# Reading an antibody interface with a bacterial tyrosine phosphatase

The target is a protein-tyrosine-phosphatase from Pseudomonadota, a type of enzyme that removes phosphate from tyrosine residues.

Its sequence, which may be one domain of the protein, is: MFDSVLVVCAGNICRSPTGEYVLKQKLEGKNIKVSSAGLTALEGKPADATAKQIAQANGVNMDAHQGRQLTSALVAQNSVILVMEERHLNDVHAHYPEARGKTFLLGKWINNAEIPDPYRQSQEAFEHVYTLIDSACSAWQKYL

The starting binder is an antibody Fv: VH: QVQLQESGPGLVKPSETLSLTCTVSGFSVTSYGLHWVRQAPGKGLEWLGVIDASGTTNYNTPFTSRLTISVDTSKNQFSLKLSSVTAADTAVYYCARLDDYYFDHWGQGTLVTVSS VL: EIVLTQSPDFQSVTPKEKVTITCRASQSLFYMLHWYQQKPDQSPKLLIKHATESVSGIPSRFSGSGSGTDFTLTINSLEAEDAATYYCQQDTGGKVTFGQGTKLEIK

Predicted complex (target, then binder):
């Protein structure tokens, strides 16, 4: 039984905050903590403005988010780590060997889909990414 | 086929405004982050700034008071204006497209000389 | 601001030798470091993306390694056409920076 989930992307402003807040909403009523961090995080920065706008349009409020750097302490404190891309998985394993066996793609249950980074791209790109994250989080519900 | 092409005057007088246009084809100016990068003769690459697909700009710190990057969606172009130029602004100016945190396409570059 | 420091600034090289160029970042980039080649009077050309990933149309003698703060571009059997200036670049969601460049010349 997992009790804590850490969602990880590069900057912790576009994809992993969306994953955190969408997964929190889908796991409401379960005793599971969800948080997020970045590999090269923009410390203290809010979620991307376009990401917030798209999430808000889908009933998800990310206004409280602040970017934070992934650390060994965060890896140790979480029973599951969910990343966006295969290269994130490889980097987490290389830098945090203790994360082996508990790190997975967020898209694992949607055919191992990687979730592309919409950084500086159009609203349409952010909408596509939101849809992928929402589907991935829905598919994770039965395993958490 | 993705292409970017810089255009504008090759000579600008000191204290005037340097103005360049990048014409893009093979993609929309509203789909990617679009950047200006310059290179003084014999020197390295210097990032000037970006306008992203939402129209938000971010400028390199030394240029925040002098630089304006804007988009003309009807012409599929974006532009640079750099005010109050000096000889230190003499450089080759490149426009470039960013995808997934790296520049996948660059213009040919245009030399702008600031001289009396 | 993230500073990228390349080493060496200049290197005179012999064809068929293995050449390494390093890029050190002032803070961790994990994989988010990219390499470009610029020949005289040309635009930069992407060689390696995300530290280690190959780019279509780039000769296999070019490879990238490293993560975090220390990155290396390797040319495994230098050819005369590889005489150029090489730059590393980062963008981690803020402002873009380049290394100062490494110029390779043929002996």

The site combines loop residues, including A10, L39 to L42, D117 and Y119 to S122, with helical residues such as T50, R87, H88, D91 and H95. Target residues have no prefix, while H: and L: mark the binder's heavy and light chains, each numbered sequentially rather than by an antibody scheme.

All structures and binding effects here are computed, not measured. Each variant is made from and compared with the working design, the best one so far.

## L:M32L

What impact does L:M32L have on binding strength? Predicted strength is essentially unaffected.

This CDR-L1 methionine rests against A10, whereas leucine only grazes A10 and T40. Elsewhere, H:D100 comes near the similarly charged D117. Neither shift seems to matter much, and methionine stays.

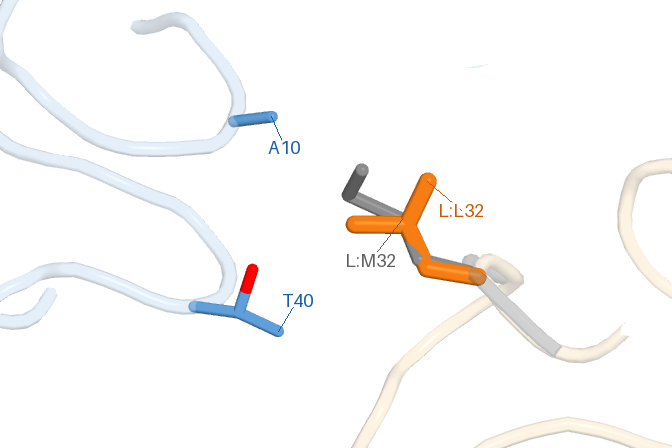
L:M32L beside A10 and T40, with the old side chain gray, the new one orange and target residues blue. Dashes in these pictures mark polar contacts in a single prediction; the text goes by what most predictions agree on, which may be fewer bonds.

## L:D91N and L:G93K

What happens to affinity when L:D91N and L:G93K enter CDR-L3? Predicted affinity falls sharply.

In the working design, L:D91 lies against Y119 and hydrogen-bonds to it, while L:G93 skims L42, Y119 and R120. The variant cannot be placed reliably and is dropped. Losing the aspartate's charge may hurt, but the pair does not isolate that effect.

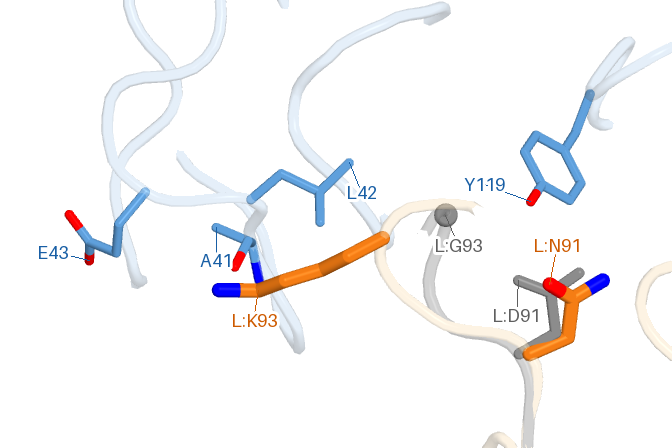
L:D91N and L:G93K laid onto the earlier pose, near A41, L42, E43 and Y119.

## L:F30W

What does L:F30W do to the interaction? Nothing notable; the modelled interaction holds.

The CDR-L1 phenylalanine contacts L39, T40, D91, H95 and Y96, and tryptophan keeps all but Y96. This patch appears to accept either aromatic ring. The working design keeps phenylalanine.

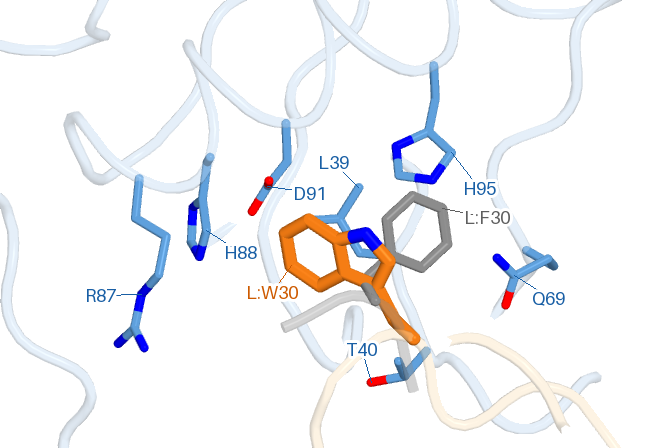
L:F30W among target residues including L39, T40, D91 and H95.

## L:T92V

Is L:T92V an upgrade or a downgrade for binding? Neither; it is predicted to be a sideways move.

Threonine and valine have similar branched shapes, and both sit against T40 from CDR-L3. The hydroxyl therefore seems to contribute little. Threonine is retained.

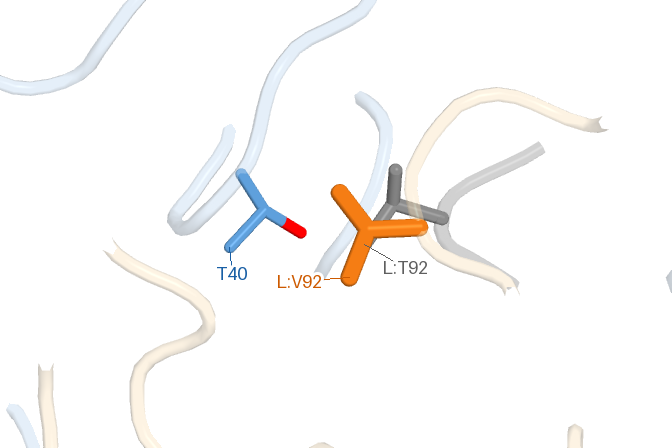
L:T92V next to T40.

## H:Y101F

How would H:Y101F change engagement with the target? It greatly weakens predicted engagement.

This CDR-H3 tyrosine lies against D117 and Y119 and hydrogen-bonds to D117. Phenylalanine lacks only the hydroxyl, yet yields no trustworthy pose. The bond to the carboxylate is probably an anchor, and tyrosine stays.

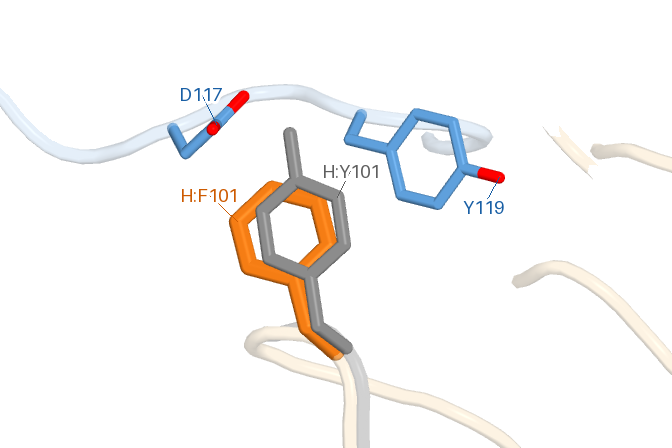
H:Y101F overlaid on the earlier pose, with D117 and Y119.

## H:D100Y

How does H:D100Y affect binding strength? Computed strength decreases steeply.

The CDR-H3 aspartate forms a salt bridge with R87. Tyrosine removes the charge and adds bulk, either of which could explain why the model finds no convincing complex. Aspartate remains.

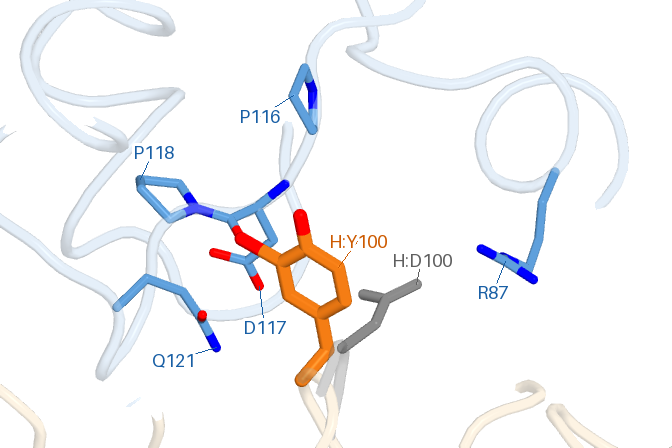
H:D100Y near R87, P116, D117, P118 and Q121.

## H:Y32Q and L:D91M

Where does affinity go with H:Y32Q and L:D91M? It is predicted to fall a long way.

H:Y32 in CDR-H1 only brushes R120, while L:D91 offers Y119 a hydrogen bond that methionine would poorly replace. That makes the light-chain substitution a suspect, but with two changes and no dependable pose, the cause stays open. Neither is kept.

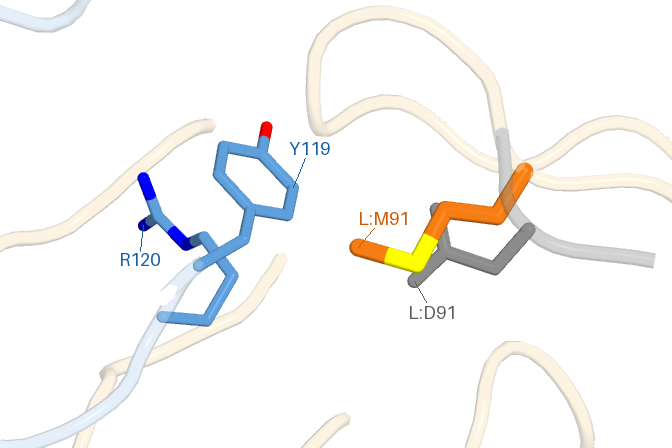
L:D91M beside Y119 and R120.

## H:D52K and L:Y31R

What do H:D52K and L:Y31R do to the interaction? They loosen it severely in the prediction.

H:D52 in CDR-H2 forms a salt bridge with R120. L:Y31 in CDR-L1 nestles against R87, H88 and D91, hydrogen-bonding to H88. Each substitution would bring positive charge toward a target arginine, so repulsion is plausible, though the variant's placement is uncertain. Both are discarded.

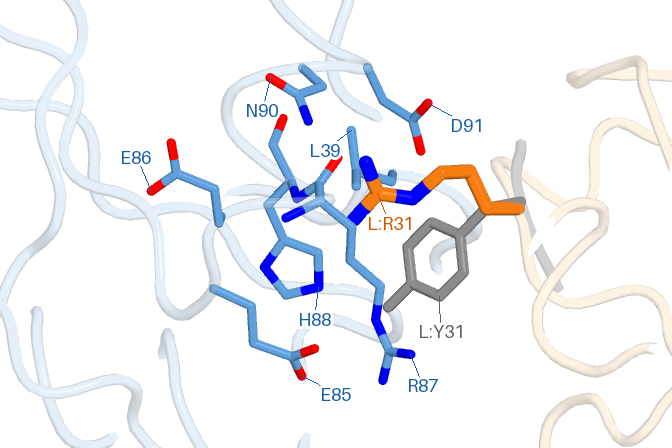
L:Y31R laid onto the earlier pose, with neighbours including E85, R87, H88 and D91.

## H:A53L and H:S54T

Do H:A53L and H:S54T make an upgrade or a downgrade? A large downgrade in predicted binding.

In CDR-H2, H:A53 makes a backbone-to-backbone hydrogen bond with R120 and fits against Q121 and S122, while H:S54 just reaches T50. Larger side chains might disturb this close approach, but there is no reliable structure to show it. The pair is set aside.

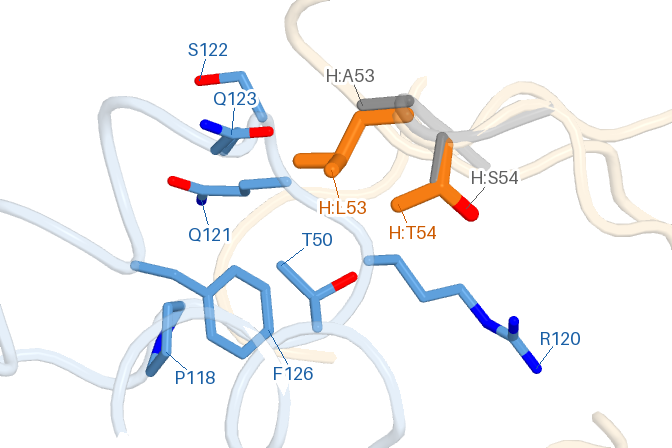
H:A53L and H:S54T overlaid on the earlier pose, near T50, R120, Q121 and S122.

## L:F30L and L:G93L

How would L:F30L with L:G93L change engagement? Modelled engagement becomes much weaker.

One leucine replaces the ring spanning the patch around L39 and H95, and the other replaces a glycine with only glancing contacts. Lost aromatic surface or an altered CDR-L3 shape could be responsible. The pose is unresolved, and neither substitution is adopted.

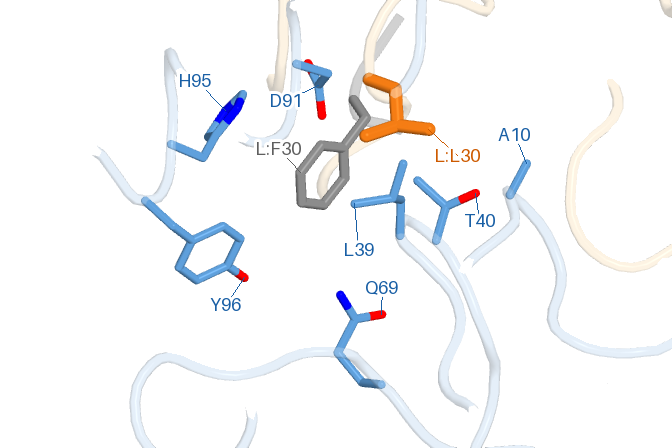
L:F30L with surrounding residues including L39, T40, D91, H95 and Y96.

## H:G33A and H:V50T

What is the impact of H:G33A and H:V50T on binding strength? Expected strength decreases greatly.

Both original residues meet R120: H:G33 in CDR-H1 through a hydrogen bond between backbones, H:V50 in CDR-H2 through packing. An added methyl could crowd the arginine, or a hydroxyl could spoil a nonpolar contact. No credible pose distinguishes these ideas, and the working design stands.

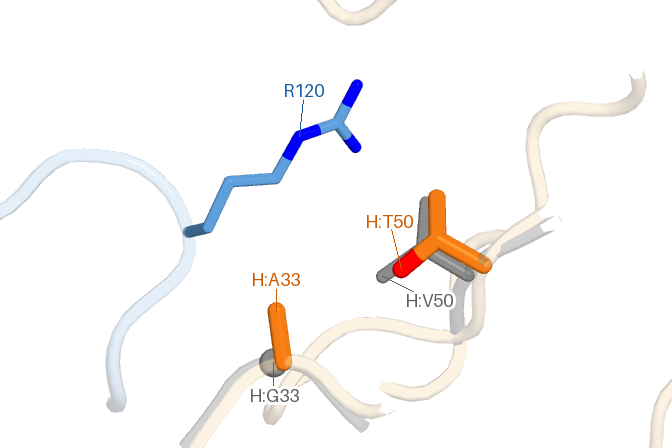
H:G33A and H:V50T around R120.

## H:T56N and L:F30W

What happens to affinity when H:T56N and L:F30W are introduced together? Predicted affinity rises, and this becomes the working design.

H:T56 in CDR-H2 has no steady target contact, whereas asparagine lightly touches A49 and T50. Nearby H:S54 gains a hydrogen bond to T50 and H:L98 gains contact with R120, although L:H50 stops packing against R87. L:W30 rests on L39 and D91.

Since L:F30W alone changes little, the asparagine probably matters, perhaps by settling CDR-H2. Whether it needs the tryptophan is untested.

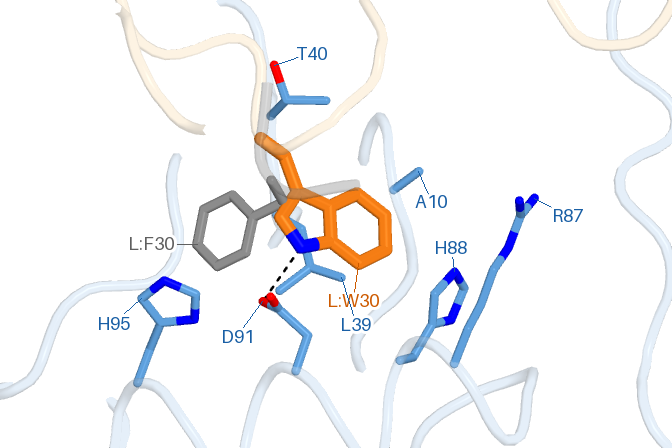
L:F30W with nearby residues including L39, T40, H88, D91 and H95.

## H:L98E and L:G93K

What do H:L98E and L:G93K do to the interaction? They tighten the modelled interaction, and both carry forward.

In CDR-H3, leucine contacts Y119 and R120; glutamate keeps the R120 contact and adds a salt bridge to it. The lysine, replacing a glycine that hardly meets the target, lies against A41 and hydrogen-bonds to its backbone.

Meanwhile, L:W30 gains a hydrogen bond to the L39 backbone, L:M32 packs against A10 and L:H50 returns to R87. L:D91 loses its Y119 contacts, so those appear dispensable here. Both new side chains find suitable polar partners, and neither can take sole credit.

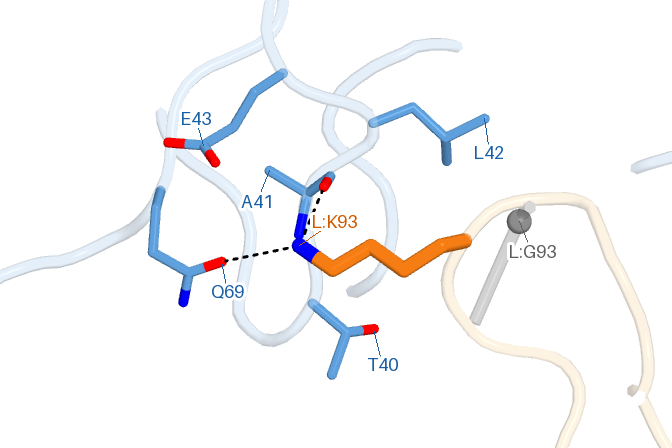
L:G93K near T40, A41, L42, E43 and Q69, with the old binder laid onto the new pose.

## L:K93R

For binding, is L:K93R an upgrade or a downgrade? A predicted upgrade, which joins the working design.

Arginine gives up lysine's contacts with A41 and settles against T40, as L:M32 now does too. The charge is unchanged, so the benefit may come from better packing around T40 with the broad guanidinium group.

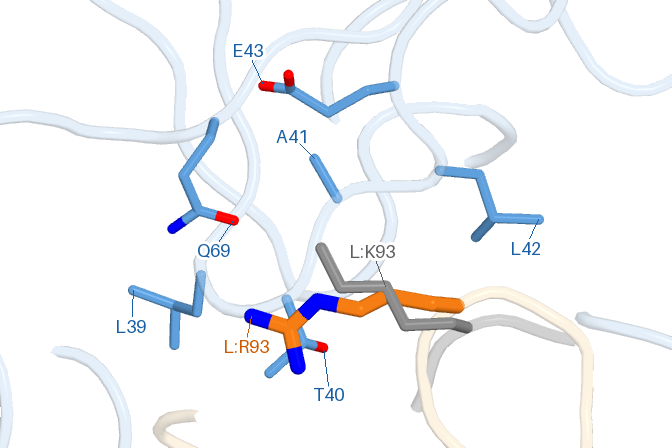
L:K93R beside L39, T40, A41, L42, E43 and Q69.

## L:D91W and L:T92H

How would L:D91W and L:T92H alter engagement? They weaken computed engagement drastically.

By now L:D91 forms a salt bridge with R120, and L:T92 still touches T40. Two rings add bulk and remove that charge, and the model cannot place the variant with confidence. It is dropped. Every replacement of L:D91 fares badly, suggesting that the acid matters, although each comes with a second substitution.

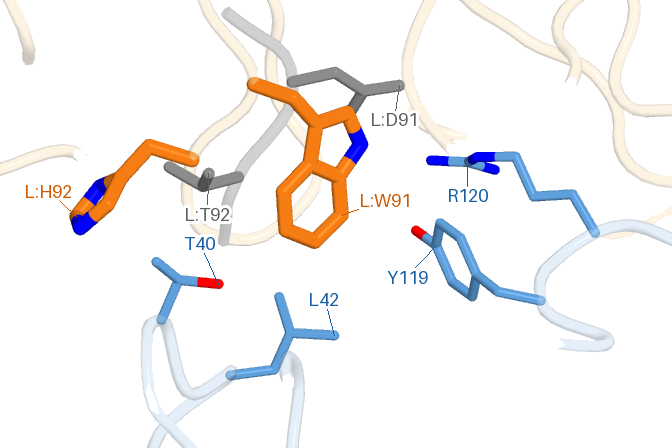
L:D91W and L:T92H with T40, L42, Y119 and R120.

## H:D52Y and H:Y101F

What becomes of affinity with H:D52Y and H:Y101F? Predicted affinity falls heavily.

In the working design, H:D52 rests against R120 without its earlier salt bridge, and H:Y101 still hydrogen-bonds to D117. The variant has no reliable pose and is not kept. H:Y101F is damaging alone in the starting design and may suffice here, so we learn little about H:D52Y.

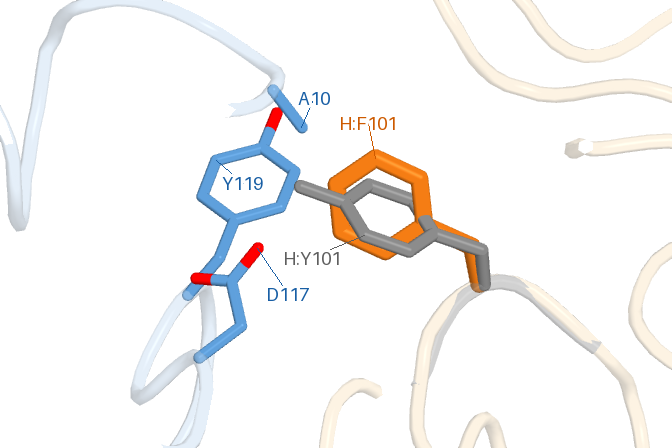
H:Y101F laid onto the earlier pose, near A10, D117 and Y119.

## H:E98W

What does H:E98W do to the interaction? It is predicted to loosen it greatly.

Tryptophan contacts Y119 and R120 but forfeits the salt bridge. R120 also loses its salt bridge with L:D91 and its hydrogen bond to the L:G94 backbone. Since uncharged leucine is tolerated here in earlier designs, the ring's bulk probably compounds the loss of charge. Glutamate stays.

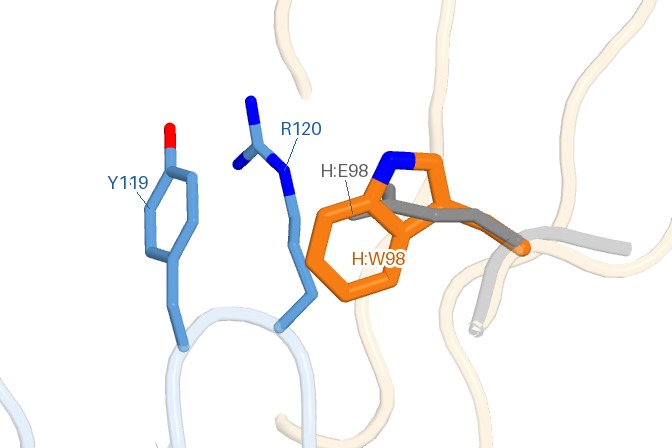
H:E98W beside Y119 and R120.

## The resulting design

The best design carries H:T56N, H:L98E, L:F30W and L:G93R. It is predicted to bind far better than the start, with a confidently modelled interface.

Its sequence is: VH: QVQLQESGPGLVKPSETLSLTCTVSGFSVTSYGLHWVRQAPGKGLEWLGVIDASGNTNYNTPFTSRLTISVDTSKNQFSLKLSSVTAADTAVYYCAREDDYYFDHWGQGTLVTVSS VL: EIVLTQSPDFQSVTPKEKVTITCRASQSLWYMLHWYQQKPDQSPKLLIKHATESVSGIPSRFSGSGSGTDFTLTINSLEAEDAATYYCQQDTRGKVTFGQGTKLEIK

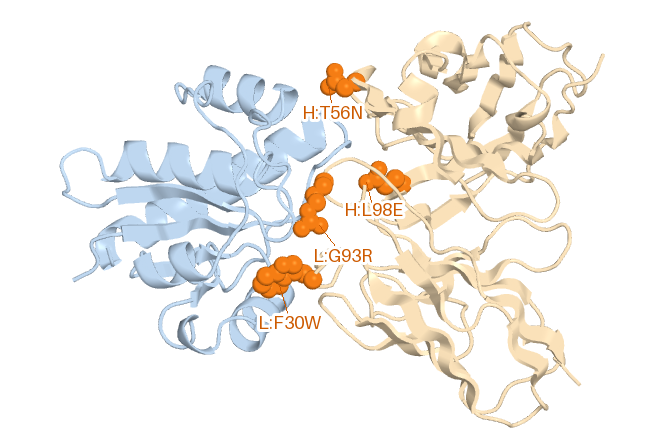
The whole final complex, with the target pale blue, the binder pale orange and side chains that differ from the start as orange spheres.

## What does this target want from a binder?

The predictions favor a close-fitting, acidic surround for R120. H:E98 and L:D91 supply salt bridges, H:V50 and H:D52 supply packing, and the small residues H:G33, H:A53 and L:G94 bond through their backbones.

Nearby, they favor tyrosine at H:101, with its hydroxyl on D117, and acids facing R87 at H:100 and L:53, though the latter is untested. L:Y31 adds a ring and a hydrogen bond at H88. The patch around L39 and H95 suits an aromatic at L:30, while beside T40 arginine outperforms lysine at L:93. Polar H:S54 and H:N56 appear to suit the edge near T50, and L:32 and L:92 tolerate conservative substitutions.

The clearest things to avoid are removing the H:Y101 hydroxyl and replacing the acids at H:98 or H:100 with large aromatics. Paired substitutions also argue, less directly, against replacing L:D91, crowding the backbone contacts with R120, or pointing positive charge at R87 and R120.